Shaping a minibinder against a bacterial response regulator

Our target is a response regulator from Gammaproteobacteria, or possibly one domain of it. The site is largely helical, with strands and loops at its edges, and it mixes aromatic and aliphatic side chains with many lysines and arginines. Every structure and binding outcome we discuss comes from computation, and none from measurement.

The target sequence: MSKASIKICPTLHTILQDESFNNFQVMSLRDAYLAVSTNSLTVSKTYNFIYQQVHRLVKKGLLDKNVDPLLKETTYQKTTNFFQANFILQNANKTETVEVTPTHREKHNTIKQLEERLKQSEIDLLTSIGESEEYMRLYQSFPEMKAHLESQYLLARETSSKLLGQIKAIKSAITHQQK

The starting binder, 72 residues long: QEFRFTAAEEALLLEQAEEYIAAYESNEEYADGEMTEEDAEEYFDDLMHDLFGEYRRDQLDELRRAFRRRRR

Backbone model:
């Protein structure tokens, strides 16, 4: 009987081999990857990469997708097949390598500074979204607190909207700098 | 009072989904076959839930229709 052979990024393999890293959300795996990754991918590009990898592992039967009907949260669990799989470690996420010259180094540094700003803004956005989600859950559970929770929710939503505008502007600046 | 996506939130969600679809089609090293419409819709639903949580179903349906329109 043949066992599944599957290509996987070495960084993801290391994270997923941790026995305590189970029953996870895509965003938790993304955050773990960002914590140890040396590449310059943004939070949104990292989410897309991680989601693609998780989706691929679900299709191969190595992960189970579970949607909590109460919380509407999606979590993933390692299957027996995950522990039997033959992983082939390959870098799936290539950053385009640019030869560094004096002129190219200055442009590369500008892009790196913009990417750090983008990363910070995306982290702040996730914080603001999480806050607004909690106010919505509290509103559903405690409708007698309607005025307070609604006010706090609207403030968090306004913060999220401002951060999205900042992210769009920074992404546009990065795109311009790369032309 | 009902929760609504802002225009900025909608635009960034749709942009991120388009980036995912484009990257999925170009990623031959990890490709598992063609991306179906069901795969694209599942991604967009998961993205919405991961970023915005428990929005009301009718608002999610409206945004899902907007996503489909931009793909066509």
């Amino acid at each position: 009987m043949s066992k599944a052979s599957i290509k996987i990024c070495p960084t993801l393999h290391t994270i997923l081999q941790d026995e305590s890293f189970n029953n996870f959300q895509v965003m938790s795996l993304r955050d773990a990857y960002l914590a140890v990754s040396t590449n310059s991918l943004t939070v949104s590009k990292t989410y897309n990469f991680i989601y693609q990898q998780v989706h691929r592992l679900v299709k191969k039967g190595l992960l189970d997708k579970n949607v909590d009907p109460l919380l509407k949260e999606t979590t993933y669990q390692k299957t027996t097949n995950f522990f039997q799989a033959n992983f082939i470690l390959q870098n799936a996420n290539k950053t385009e390598t640019v030869e560094v010259t004096p002129t190219h180094r200055e442009k590369h540094n500008t892009i790196k500074q913009l990417e750090e700003r983008l990363k910070q803004s995306e982290i702040d956005l996730l914080t603001s979204i999480g806050e607004s989600e909690e106010y919505m859950r509290l509103y559903q559970s405690f409708p007698e607190m309607k005025a307070h929770l609604e006010s706090q929710y609207l403030l968090a939503r306004e913060t999220s909207s401002k951060l999205l505008g900042q992210i769009k502007a920074i992404k546009s600046a990065i795109t311009h700098q790369q032309k | 009072q009902e929760f609504r996506f802002t225009a900025a939130e909608e635009a960034l969600l749709l942009e991120q989904a388009e980036e995912y679809i484009a990257a999925y089609e170009s990623n031959e090293e990890y490709a598992d076959g063609e991306m179906t419409e069901e795969d694209a819709e599942e991604y967009f639903d998961d993205l919405m839930h991961d970023l915005f949580g428990e929005y009301r179903r009718d608002q999610l349906d409206e945004l899902r229709r907007a996503f489909r329109r931009r793909r066509r």

At each step, we compare a set of replacements with the template, meaning the best design so far. Replacements are always in the binder, and the residues they contact belong to the target.

Step 1. We begin with R4Q/Y20W/Y30F. The binder's Arg4 backbone hydrogen-bonds to target Arg157, and Tyr20 rests on Asn48, Tyr51 and Gln52. Tyr30 nestles among Lys7, Ile8, Gln53, Arg56 and Ala92, hydrogen-bonding to the backbone of Cys9, Gln90 and Ala92. The modelled interface deteriorates, so the template stays. Gln4 keeps the backbone bond, and Trp20 bonds to the Asn48 backbone but leaves Gln52. Phe30 occupies the same pocket without the hydroxyl and its bonds, which may account for part of the loss.

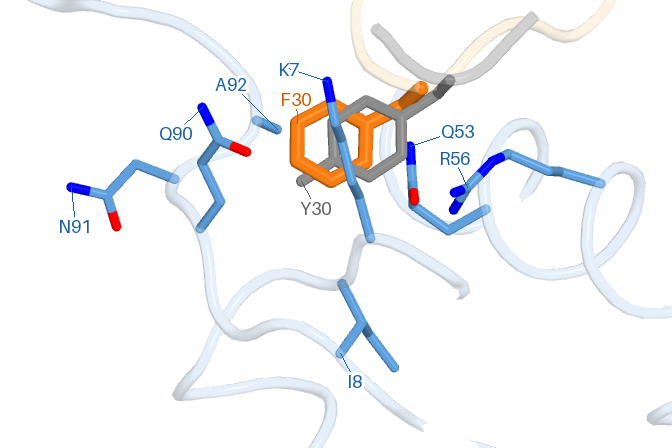
Y30F near target Lys7, Ile8, Gln53, Arg56 and Ala92, with the old side chain gray, the new one orange and target residues blue. Each close-up shows one of several predicted models, with close polar atoms joined by dashes; some don't hold up in repeat predictions, and the text doesn't count them.

Step 2. Next comes Q16M/D50W/R56W. Binder Gln16 hydrogen-bonds to the Ser44 backbone and Asn48. Asp50, in the second helix, lies against Met27 and hydrogen-bonds to Tyr47, while the binder's Arg56 only grazes Met136. The set is predicted to be severely damaging. No reliable bound arrangement emerges, so we have no new contacts to inspect. Plausibly, methionine cannot replace the glutamine's polar bond, and tryptophan crowds the aspartate's space.

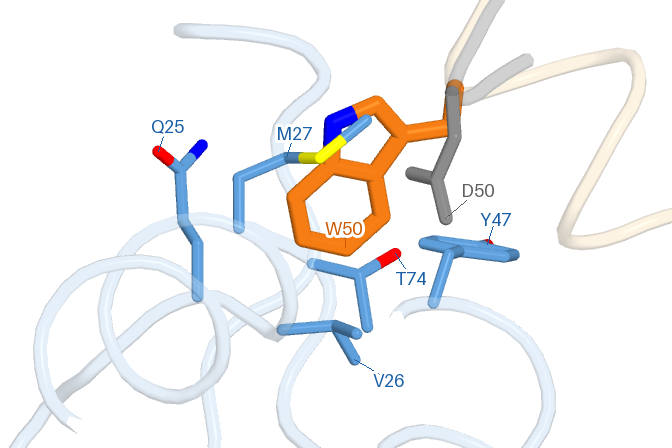
D50W beside target Val26, Met27, Tyr47 and Thr74.

Step 3. In F3W/D50E/F52I, Asp50 gives way to a longer acid. Binder Phe3 sits on Met136 and Tyr153, and Phe52 on Ile129. This design is far inferior by the score, and the model cannot place it with confidence. Reshaping either hydrophobic contact could be responsible, as could moving the carboxylate that meets Tyr47.

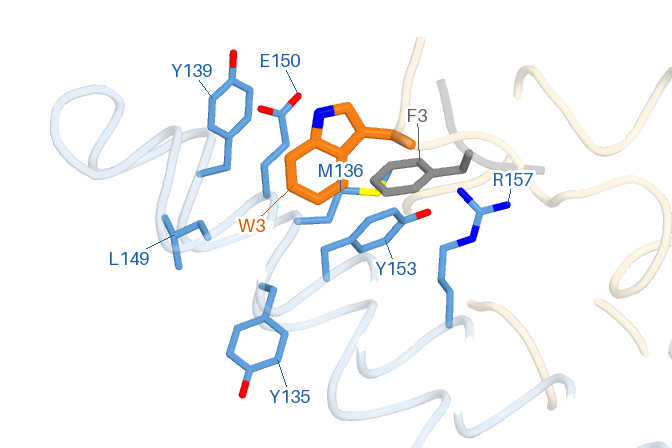
F3W among target Met136, Tyr139, Tyr153 and Arg157.

Step 4. With Q16L/D50E/Y55F, we alter the binder's partners for Ser44 and Tyr47, along with Tyr55, which has no stable contact. The modelled interface deteriorates sharply, leaving no dependable pose. D50E is common to this step and the previous one, which suggests that charge alone is insufficient there, although leucine also removes the amide of Gln16.

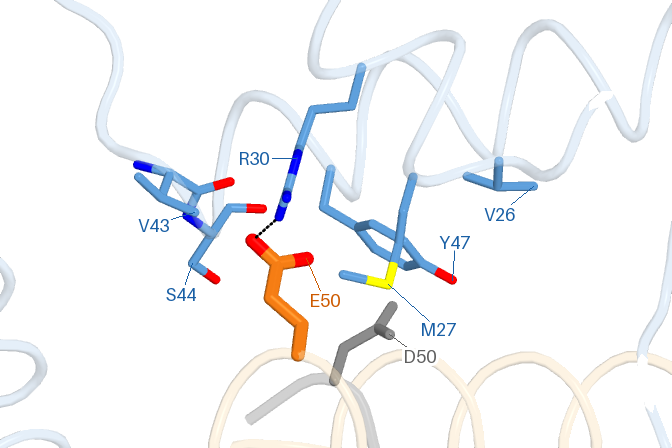
D50E near target Val26, Met27, Ser44 and Tyr47.

Step 5. Now consider Q1R/R4W/D39T. Binder Gln1 is free of the target, Arg4 has its backbone bond to Arg157, and Asp39 forms a salt bridge with Lys59. These replacements are predicted to be tolerated, but without a gain we keep the template. Arg1 brushes Glu150, Trp4 skims Tyr153 and Arg157, and Thr39 loses the bridge. That bridge may be dispensable, or new packing by binder Phe3 and Tyr55 may compensate.

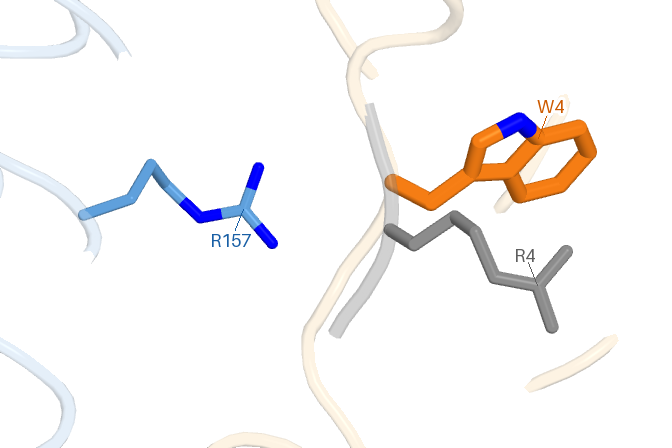
R4W beside target Arg157.

Step 6. Y30Q/L47P/D50V changes the binder's pocket tyrosine together with Leu47 and Asp50, both of which lean on target Tyr47. The predicted damage is large, and no trustworthy complex forms. Each replacement offers an explanation: glutamine lacks the ring, proline tends to break helices, and valine has no hydrogen-bonding side chain.

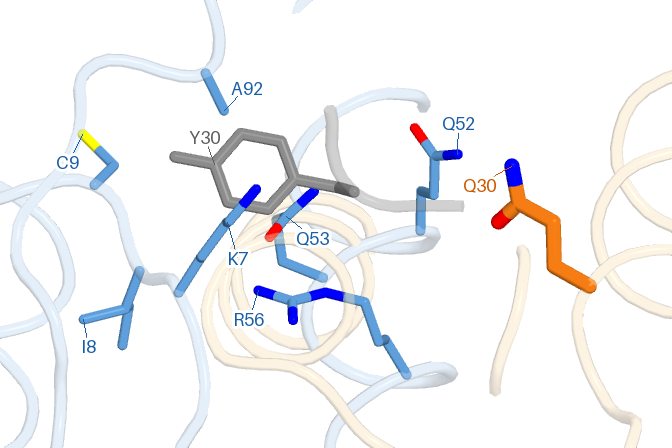
Y30Q in superposition, near target Lys7, Ile8, Cys9, Gln53, Arg56 and Ala92.

Step 7. We turn to R4K/A8L/F52L. Binder Arg4 meets Arg157 through its backbone, Ala8 just reaches Leu164, and Phe52 covers Ile129. By the score, little changes, and the template stands. Lys4 preserves the backbone bond. Leu8 settles onto Leu164 while Leu52 draws away from Ile129, so a small hydrophobic gain may offset a small loss.

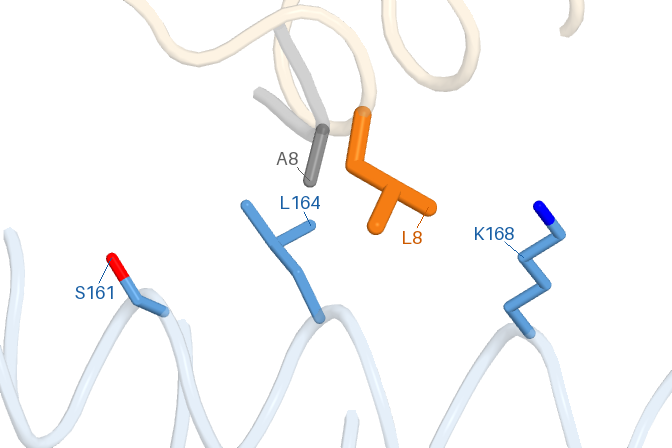
A8L facing target Ser161, Leu164 and Lys168.

Step 8. Y20F/L47W/D50A concerns the middle of the interface, where binder Tyr20 lies across Asn48, Tyr51 and Gln52, and Leu47 and Asp50 meet Tyr47. The result is much inferior by the score, with no convincing placement. Alanine cannot bond to Tyr47 as aspartate does, and tryptophan may be too bulky beside it. We cannot separate these effects from that of Phe20.

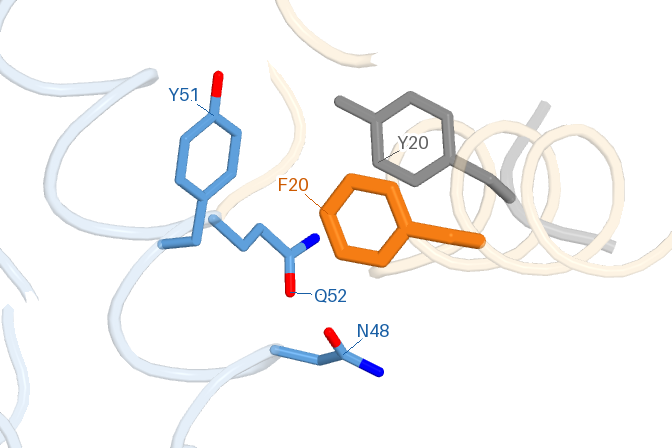
Y20F against target Asn48, Tyr51 and Gln52.

Step 9. E19D/D39N/E42Q modifies three binder acids. Glu19 lightly touches Asn48, Asp39 pairs with Lys59, and Glu42 pairs with Lys65. The modelled interface holds about level, and nothing is carried forward. Asp19 stays marginal and both amides give up their salt bridges. Those bridges probably contribute little, as is common when water competes for charged groups.

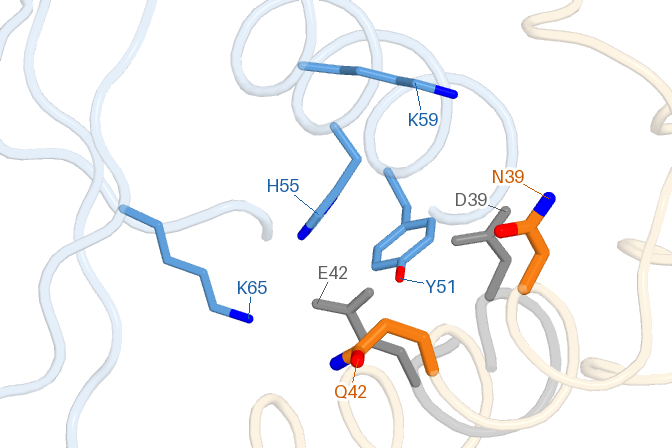
E42Q and D39N near target Tyr51, His55, Lys59 and Lys65.

Step 10. In Y30F/D50S/E54Q, the outgoing binder residues are Tyr30 in its pocket, Asp50 on Met27 and Tyr47, and Glu54 against Lys72. The combination is predicted to be heavily damaging. Phe30 leaves the pocket and merely grazes Gln52, and Gln54 loses contact. Ser50 still touches both neighbours but makes no hydrogen bond to Tyr47. Since Phe30 stays in the pocket in step 1, its accompanying replacements probably contribute here.

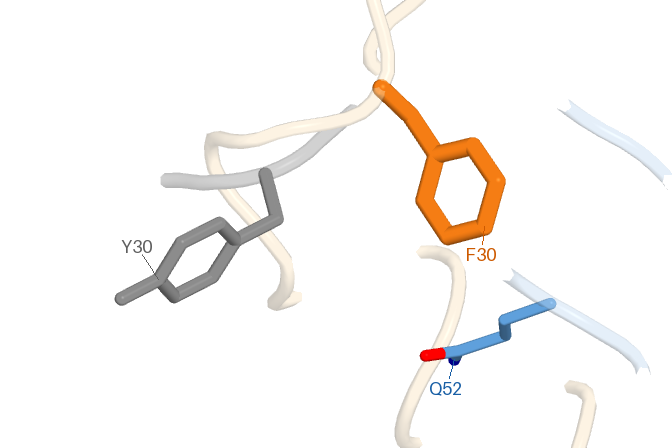
Y30F near target Gln52, with the old binder superimposed on the new pose.

Step 11. Next is G33E/M35L/R57D. Binder Gly33 and Met35 sit in a loop with no lasting target contact, and Arg57, in the third helix, lies close to the similarly charged Lys72. The modelled interface improves, and this design becomes the template. Glu33 just reaches Lys59, while Leu35 and Asp57 make no persistent contact. Relief of repulsion at Lys72, with more negative charge near a basic surface, is a likely reason, though no replacement is tested alone.

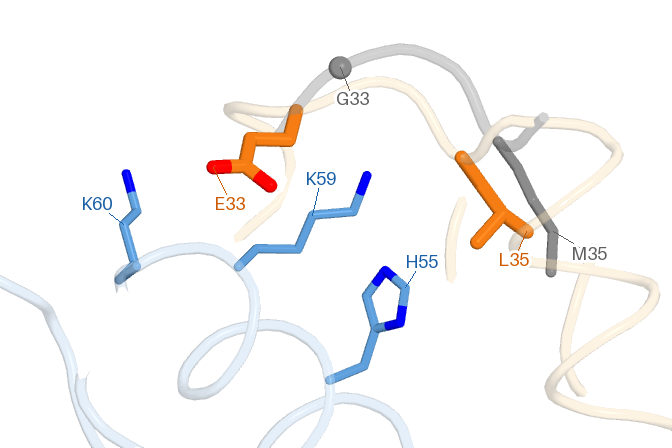
G33E and M35L near target His55, Lys59 and Lys60.

Step 12. D39E/D46W/L47I runs along the binder's second helix. Asp39 touches His55 and pairs with Lys59, Asp46 hydrogen-bonds to Tyr51 and pairs with Lys65, and Leu47 rests on Tyr47. Against the new template, the design is far inferior by the score and finds no credible pose. Trp46 is a natural suspect, putting a large ring where a small acid links polar partners, but the branched Ile47 could also disturb the helix.

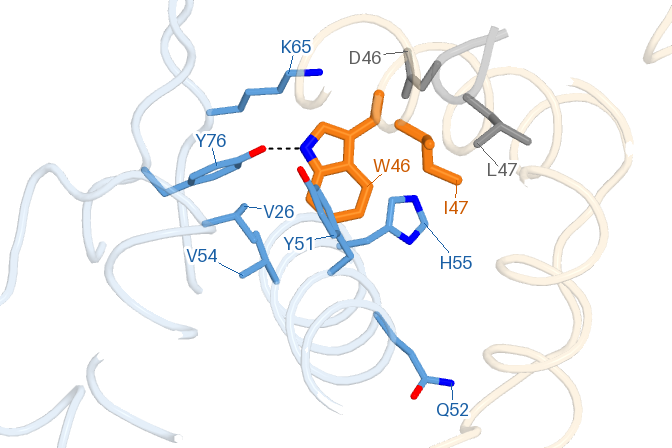
D46W and L47I near target Val26, Tyr51, His55, Lys65 and Tyr76.

Step 13. Consider N27T/D32N/L47A. Binder Asn27 hydrogen-bonds to Gln52, Asp32 bridges to Lys60, and Leu47 contacts Tyr47. This set is predicted to be damaging. Ala47 still reaches Tyr47, but Thr27 loses the hydrogen bond and Asn32 the bridge. Binder Tyr30 also lets go of the Cys9 and Gln90 backbone, suggesting that its loop neighbours help position it.

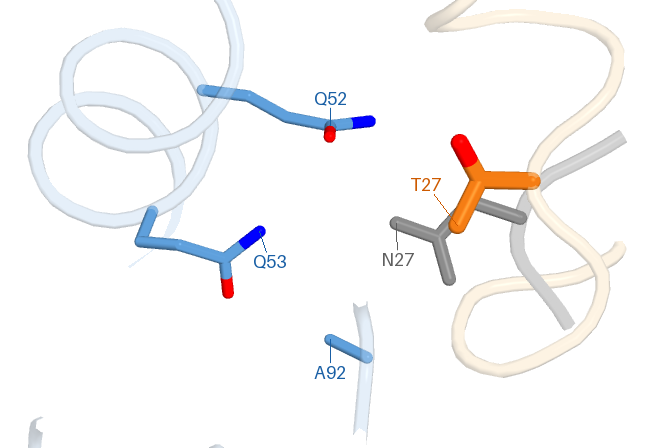
N27T near target Gln52, Gln53 and Ala92.

Step 14. With L12K/Y24N/E42H, we replace binder Leu12 on Leu164, Tyr24 on Gln52, and Glu42, the partner of Lys65. Here the modelled interface deteriorates. Lys12 trades hydrophobic contact for a position near the positive Lys171, a plausible cost. Asn24 bonds to Gln52 while binder Asn27 loses its own bond there, and His42 exchanges the salt bridge for a backbone hydrogen bond with Tyr51.

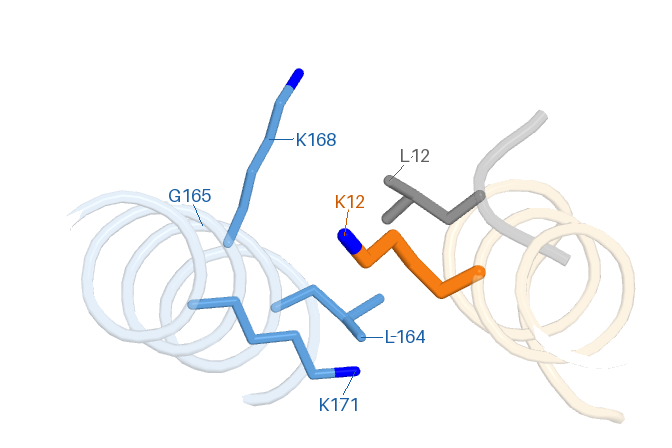
L12K near target Leu164, Lys168 and Lys171.

Step 15. Q16R/N27D/H49D involves binder Gln16, bonded to Ser44 and Asn48, Asn27, bonded to Gln52, and His49, which lies on Lys72. The prediction is severe damage. The binder shifts, Arg16 finds no steady partner, and both aspartates make only glancing contact. Tyr30 again loses its bonds to Cys9 and Gln90. The neutral amides probably help hold the binder in register, and added acid near Lys72 does not rescue this set.

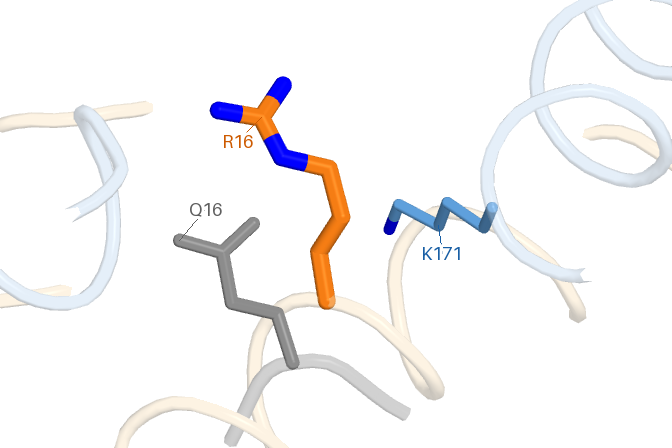
Q16R near target Lys171, with the old binder superimposed on the new pose.

Step 16. Now take L12P/E28Q/Y30H. Binder Leu12 touches Leu164, Glu28 has no regular partner, and Tyr30 fills its pocket, here including Phe49. The replacements are predicted to be tolerated, and the template remains. Pro12 keeps contact with Leu164 and Gln28 stays free, but His30 disengages. The binder moves, bringing Tyr20 onto Ser44 and Tyr47. The contacts do not readily explain the level result, though the different pose may compensate.

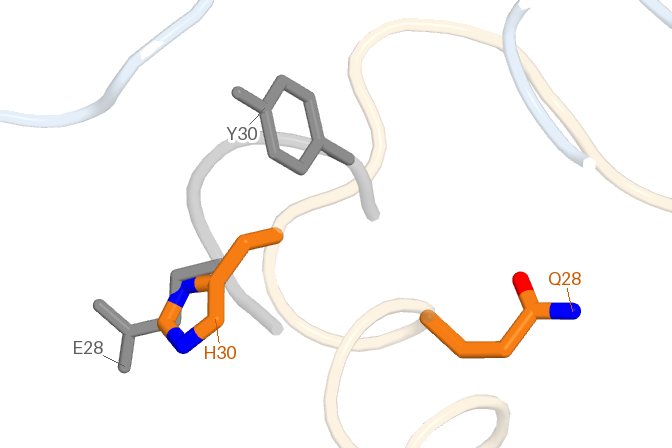
Y30H and E28Q, with the old binder superimposed on the new pose and no target residue close enough to draw.

Step 17. In R4P/Y43H/L60E, binder Arg4 and Leu60 have no steady contact in the current template. Tyr43 lies against Tyr47, Asn48 and Tyr51, and hydrogen-bonds to Asn48. The set is predicted to be advantageous, and we carry it forward. Pro4 makes a backbone bond to Arg157, His43 keeps the Asn48 bond and Tyr51 contact, and Glu60 forms a salt bridge with Lys72. The new charge pair and a stiffer loop could both help, but their shares are unknown.

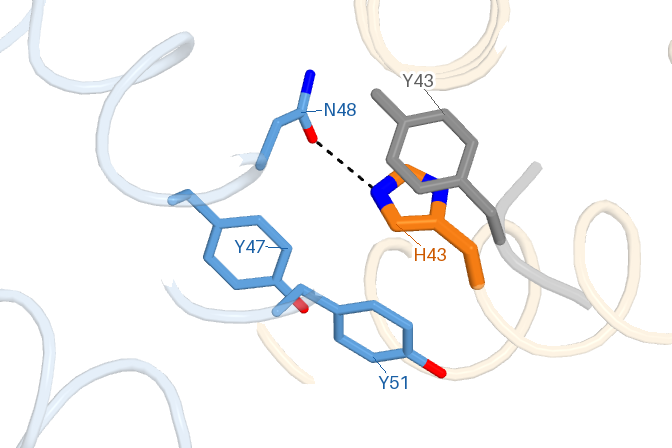
Y43H beside target Tyr47, Asn48 and Tyr51.

The best design overall therefore combines G33E/M35L/R57D with R4P/Y43H/L60E. It is far superior to the start by the score, and its interface is predicted with confidence.

Its sequence: QEFPFTAAEEALLLEQAEEYIAAYESNEEYADEELTEEDAEEHFDDLMHDLFGEYRDDQEDELRRAFRRRRR

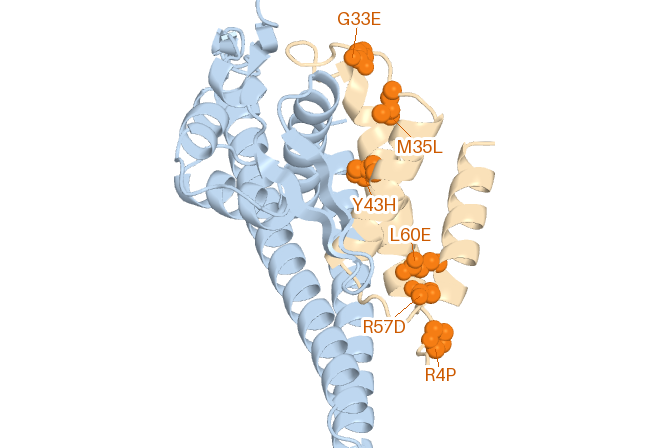
The whole final complex, with the target pale blue, the binder pale orange and side chains that differ from the start as orange spheres.

So what does this target want? The predictions favor a closely fitted polar and aromatic centre, with the caution that every replacement is tested in company. On the binder, that means Asp50 against target Tyr47 and Met27, and Gln16 at Ser44 and Asn48, since every set altering either fares far worse. Around them, the predictions support keeping Tyr20, Asn27, Asp46 and Leu47, with histidine or tyrosine at position 43. Tyr30 suits its pocket through both ring and hydroxyl, although a shifted pose manages without it.

Toward the edges, the models favor hydrophobic contact from binder Phe3 and positions 12 and 52, and acids facing the target's lysines. In the final complex, Glu33 pairs with Lys59, and Asp57 and Glu60 with Lys72. Position 4 accepts varied side chains, and the bridges from Asp39 and Glu42 appear optional. What the predictions discourage is positive charge near target Lys72 or Lys171, bulky rings at binder positions 46, 47 and 50, and loss of the central hydrogen bonds.